Student: What is the target, and where does the binder sit?

Tutor: It is a transposase, or possibly one domain of it, from the Rhizobium/Agrobacterium group. Our nanobody is modelled against its helices and the loops near its ends. All structures and outcomes here are computed predictions, untested by experiment.

Student: I number both chains sequentially, without an antibody scheme. The target is: MLNADIESWALARAHHIVLNEGLNLAKAAQDLDRKRSRSLVYELRKVITAAIVEAHAASFDPDGVQR

The starting nanobody, our first template, is: QVQLQESGGGLVQAGGSLRLSCAASGSFDRIVLMGWYRQAPGKEREFVAGIVGEDFIKYADSVKGRFTISRDNAKNTVYLQMNSLKPEDTAVYYCAVLTISFGGPDSPGVDVRYYWGQGTQVTVSS

The two are predicted to dock like this:
Amino acid sequence: MLNADIESWALARAHHIVLNEGLNLAKAAQDLDRKRSRSLVYELRKVITAAIVEAHAASFDPDGVQR
Amino acid sequence: QVQLQESGGGLVQAGGSLRLSCAASGSFDRIVLMGWYRQAPGKEREFVAGIVGEDFIKYADSVKGRFTISRDNAKNTVYLQMNSLKPEDTAVYYCAVLTISFGGPDSPGVDVRYYWGQGTQVTVSS
């Protein structure tokens, strides 16, 4: 799927995170599954971090992401 | 470490087509960007086309409508279909990949790195 507009992409990316990783965490919390909830907090943090890096990288300027 | 293997370059007459491929292999948690850059003799490297995440795609104005970027996630491979080639497209084309790797749950480190291919020559004769 092609998204040429950063605003549209960002909304779709965030919505997907909420509907997948967010709901998984909510279900684990509703089930009082503490071990699974902790794991899913970590997974959610990772996917949010990746989305933020993706948004920054969308300039396609490699000097802006130096290591 | 990440290794990039590029292929598909060559010599073609103006108006012709070429398809470049770049396969990424190695150790990483996620690929966040795959893209193509090019450098003509005596000029600075310039952006050609790229994909961020799964579906954010951008093209340089000079190639829009002629070049199409795509990828195969199962193979960690990005493609550049180059149609209606012009002599001005002559350059060494480089694949670029941006990776992210995470620390553990108790250590929230993040490592973000660019990797570059060796380059493949594209020559468009008039």

Do the binder swaps I51Q and E54K do anything to binding?

Tutor: Not really, they're predicted to be neutral. In CDR2, position 51 only grazes target Phe60 either way, and position 54 has no lasting contact with either charge. The template stays.

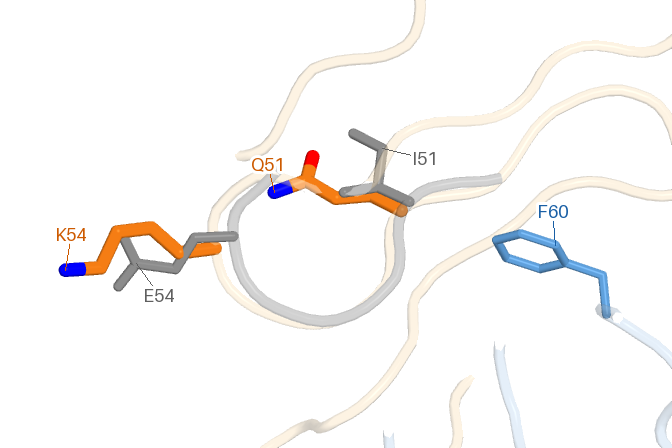
I51Q and E54K near target Phe60, with old side chains gray, new ones orange and target residues blue. These views use one predicted model apiece and draw its polar contacts as dashes; some don't hold up in repeat predictions, and the text doesn't count them.

Student: Does a V52R, P108Q, Y114W variant bind more tightly than the template?

Tutor: No, far less tightly, by prediction. Binder Val52 rests against target Glu54 and Phe60, and Tyr114 against target Pro62 and Val65, while Pro108 skims target Arg45. A long, charged arginine may not fit valine's place, but no reliable complex emerges to show it.

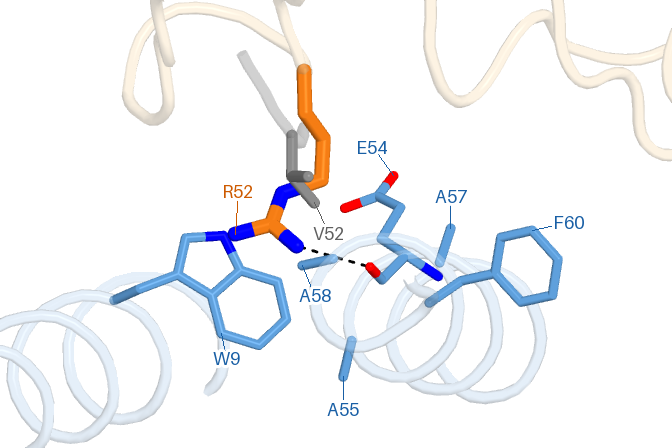
V52R with target Glu54, Ala57 and Phe60.

Student: Would you call F56Y, G103Q and Y114W stronger or weaker?

Tutor: Neither; predicted binding is comparable, so the template stays. Binder Tyr56 keeps the aromatic contacts with target Ile6, Trp9, Ala58 and Phe60. In CDR3, Gln103 loses glycine's backbone hydrogen bond to target Tyr42, but Gly104 makes one, perhaps compensating. Binder Trp114 retains target Pro62.

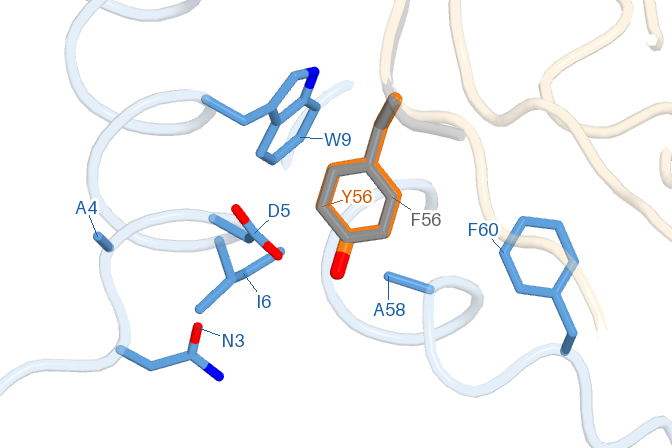
F56Y with target Ile6, Trp9 and Phe60.

Student: True or false: G50L, G53L and F102I would cost binding.

Tutor: True, a large loss is predicted, with no dependable placement. The binder's glycines lie beside target Phe60 and Glu54, where leucines might crowd, and isoleucine replaces a ring lying on target Lys46 and Thr49. These effects can't be separated.

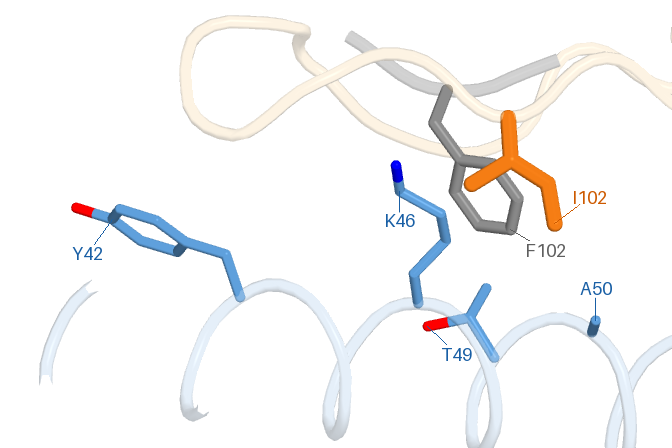
F102I with target Lys46 and Thr49.

Student: Would F56Y, K58R and Y114S help or hurt?

Tutor: Help, in the prediction, and this becomes the template. Binder Arg58 stays on target Phe60 and adds a hydrogen bond to target Ala4's backbone. Small, polar Ser114 gives up target Pro62 but bonds to target Arg67's backbone. Tyr56 behaves as in the neutral third step, so the new bonds may matter more.

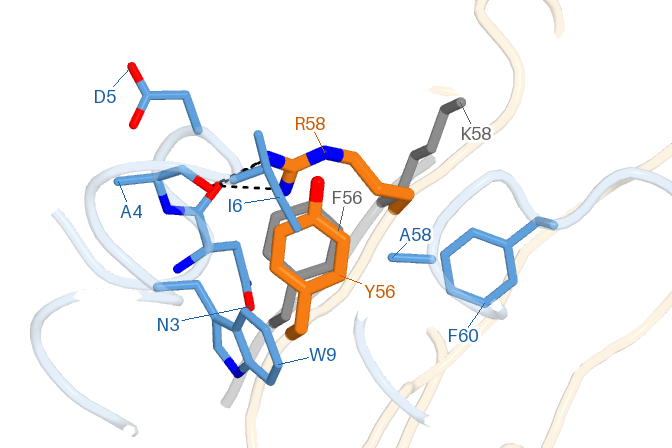
F56Y and K58R with target Ala4, Trp9 and Phe60.

Student: Do D55F and P105M change binding at all?

Tutor: Yes, they're predicted to weaken it. Binder Asp55 only brushes target Asn3 and Trp9, whereas phenylalanine leans on target Trp9 and His16. Binder Met105 keeps proline's contact with target Tyr42 and adds Ser39. The added contacts don't explain the loss.

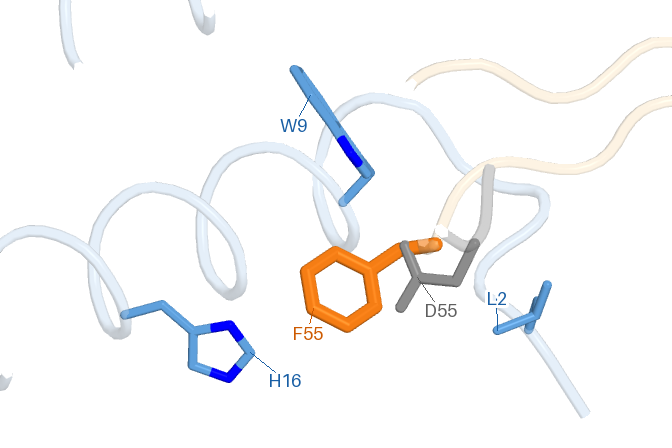
D55F with target Trp9 and His16.

Student: Does I57L, F102L, G103Q bind more tightly than the template?

Tutor: No, much less tightly, we expect, and no trustworthy arrangement appears. Binder Ile57 has no stable contact to lose, and G103Q was tolerated in the third step. That casts suspicion on removing Phe102's ring from target Lys46 and Thr49.

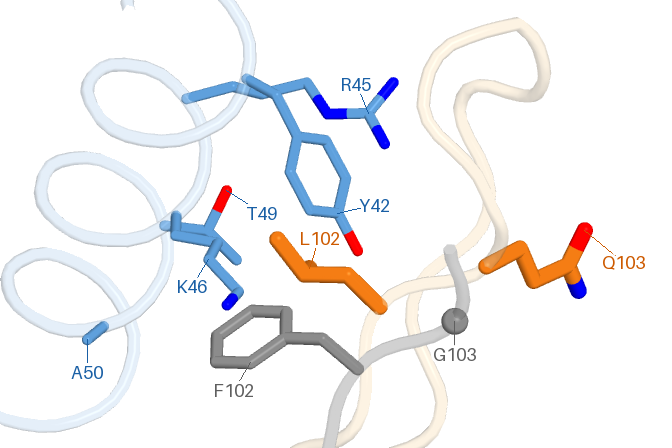
F102L and G103Q with target Tyr42, Lys46 and Thr49.

Student: With D55E, Y56H and I57W, is the binder stronger or weaker?

Tutor: Weaker, as modelled. Binder Glu55 drifts off the target, though Trp57 gains a backbone hydrogen bond to target Asn3. Of tyrosine's target partners, binder His56 keeps only Trp9, suggesting that this smaller, more polar ring covers the greasy patch poorly.

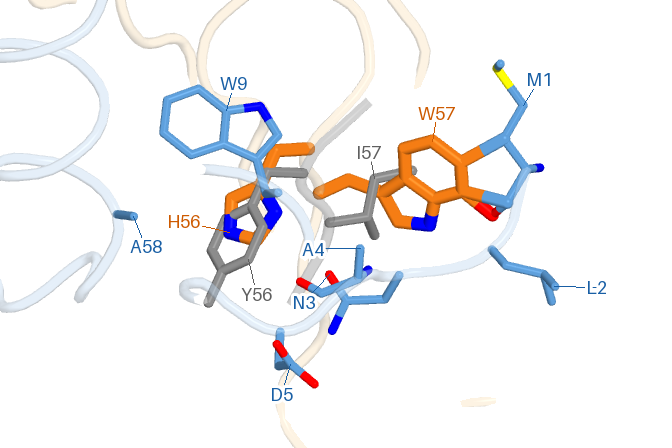
Y56H and I57W with target Asn3 and Trp9.

Student: True or false: R30P and I57Y would cost binding.

Tutor: True, predicted binding falls sharply. Proline removes binder Arg30's like-charge encounter with target Arg13, but neither new residue holds a contact, and binder Tyr56 loses target Phe60. Proline's rigid backbone may distort CDR1.

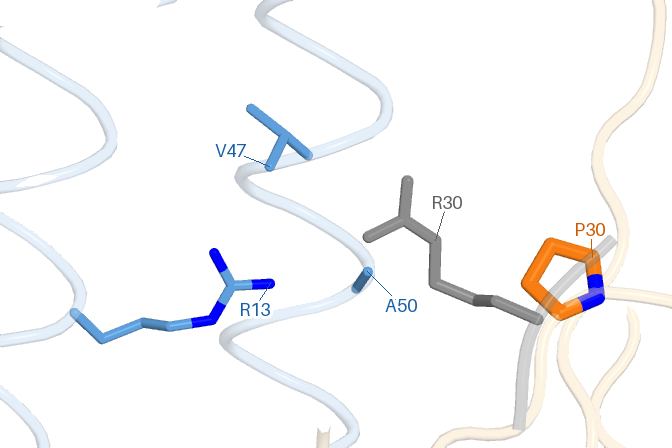
R30P with target Arg13.

Student: Would I51V and G53H help or hurt?

Tutor: They're predicted to help, giving a new template. Binder position 51 still just grazes target Phe60. Where glycine offered almost nothing, binder His53 nestles against target Trp9, Arg13 and Glu54, hydrogen bonding to that glutamate. Binder Asp55 also bonds to target Trp9. The polar ring is the likelier contributor.

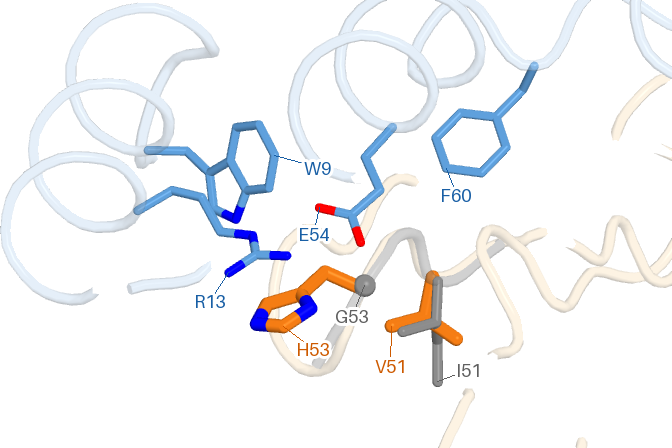
G53H and I51V with target Trp9, Arg13, Glu54 and Phe60.

Student: Do H53R and F102Y affect binding?

Tutor: Yes, they greatly weaken predicted binding. Binder Arg53 loses target Trp9 and the hydrogen bond to target Glu54, and brings positive charge beside target Arg13. Binder Tyr102 keeps its contacts and adds a bond to target Lys46's backbone, so arginine looks more suspect.

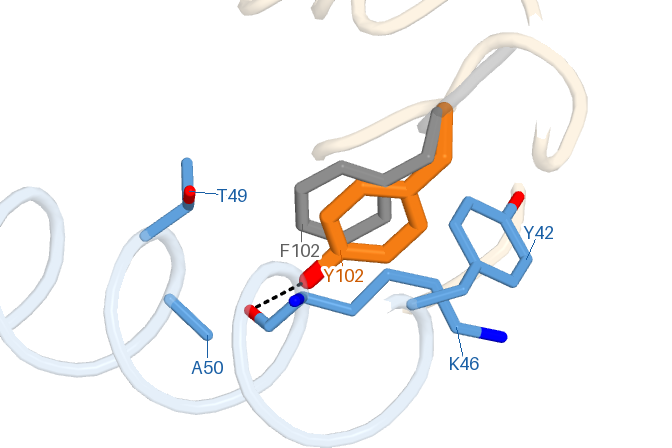
F102Y with target Lys46 and Thr49.

Student: Is L33D with D55E a tighter binder than the template?

Tutor: No, it's modelled as far weaker. In CDR1, Leu33 covers target Ala57 and Phe60; aspartate hardly reaches Ala57, and charge probably suits this nonpolar patch badly. Binder Tyr37, Phe47 and Val52 also lose their hold on target Phe60, and Glu55 lacks aspartate's bond to target Trp9.

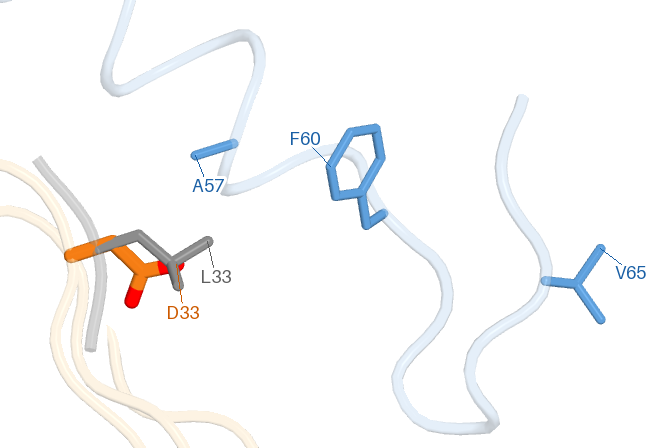
L33D with target Ala57 and Phe60.

Student: Stronger or weaker with L33F and V51I?

Tutor: Weaker, by prediction. Binder Phe33 keeps target Phe60 but loses Ala57, Ile51 falls out of contact, and His53 loses target Trp9. Shape seems to matter at position 33 as well as greasiness.

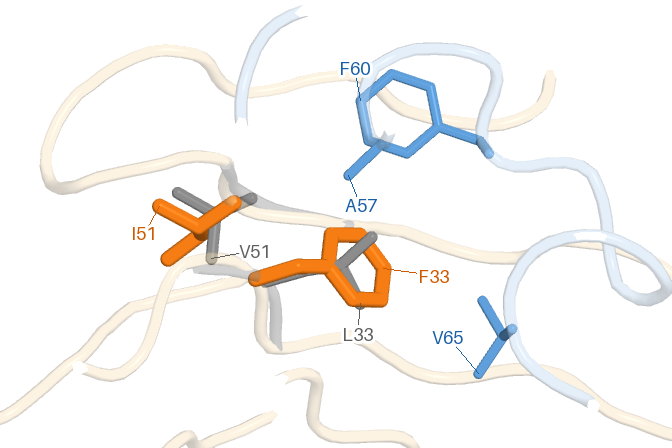
L33F and V51I with target Ala57 and Phe60.

Student: True or false: V32A and V110A would cost binding.

Tutor: False; predicted binding improves, and this becomes the template. Binder Ala32 eases off target Val53 and Glu54, while position 110 still skims target Thr49. Binder Leu33 and Leu98 gain target Pro62, although Gly103 loses its bond to target Tyr42. Smaller side chains may let the loops settle differently.

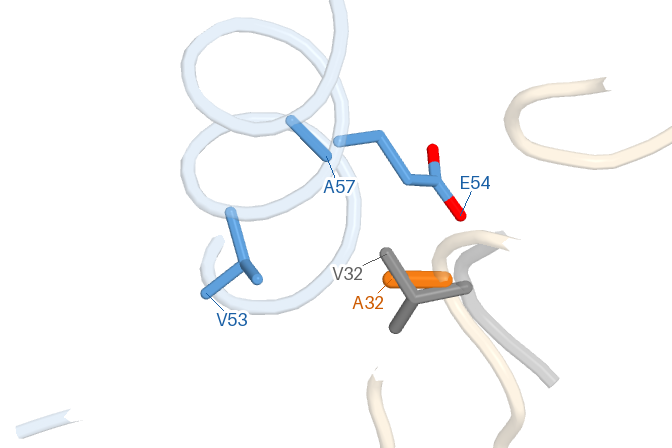
V32A with target Val53 and Glu54.

Student: Would L33V and L98W help or hurt?

Tutor: Hurt, badly, in the model. Both binder leucines touch target Pro62, and neither replacement does. Binder Trp98 reaches target Ala57 instead, while Tyr56 loses target Phe60 and His53 loses target Trp9, suggesting a shifted fit.

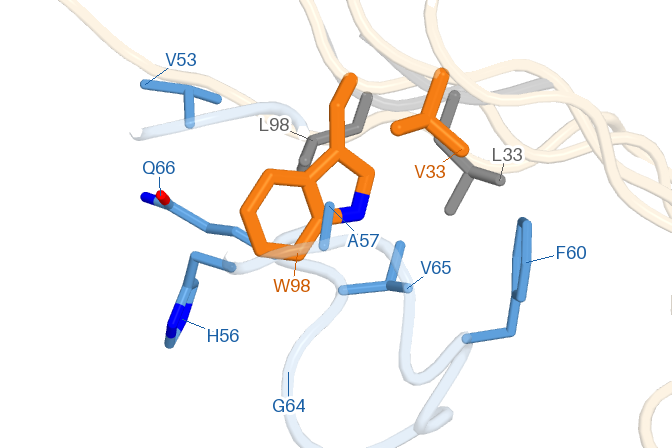
L98W and L33V with target Ala57, Phe60 and Val65.

Student: Do L98W and R113Q do anything to binding?

Tutor: Yes, they're expected to weaken it. Binder Trp98 touches more of the target than leucine, even bonding to Pro62's backbone. But Gln113 loses arginine's contact with target Gln66, Val112 its backbone pairing with target Arg67, and Leu33 and Ser114 their contact with target Pro62. Tryptophan's bulk may displace its neighbours.

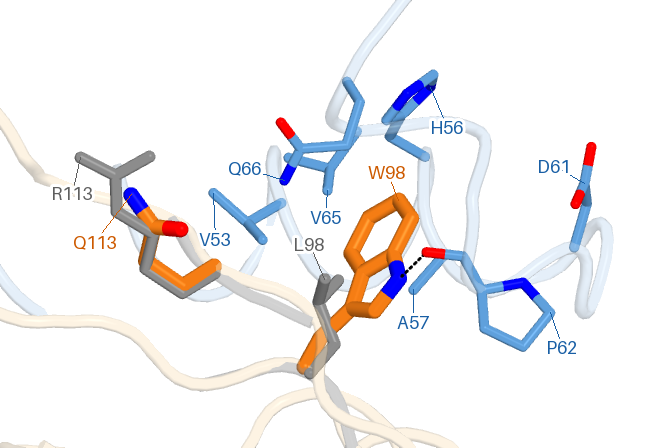
L98W and R113Q with target Pro62, Val65 and Gln66.

Student: Which design comes out best?

Tutor: The template carrying V32A, I51V, G53H, F56Y, K58R, V110A and Y114S, predicted with a confident interface and far better binding than the start: QVQLQESGGGLVQAGGSLRLSCAASGSFDRIALMGWYRQAPGKEREFVAGVVHEDYIRYADSVKGRFTISRDNAKNTVYLQMNSLKPEDTAVYYCAVLTISFGGPDSPGADVRSYWGQGTQVTVSS

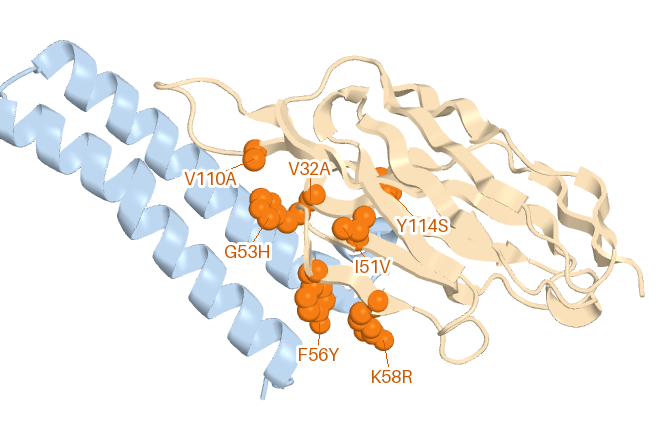
The final complex, with the target pale blue, the binder pale orange and changed side chains as orange spheres.

Student: So what does this target want?

Tutor: The predictions favor enclosing target Phe60 with binder Leu33, Tyr37, Phe47, Val52, Tyr56 and Arg58. On the binder, they favor leucines at 33 and 98 against target Pro62, phenylalanine or tyrosine at 56 on target Trp9, and histidine at 53 with aspartate at 55 for hydrogen bonds to target Glu54 and Trp9.

In CDR3, they favor a ring at 102 over target Lys46 and Thr49, backbone bonds to target Tyr42 and Arg45, and serine at 114 bonding to the target's tail. Alanines suit binder positions 32 and 110.

They disfavor charge at binder positions 33 and 52, arginine at 53 beside target Arg13, tryptophan at 98 and proline at 30. Every step combines swaps, so each preference is an inference, and extra contacts alone don't ensure better predicted binding.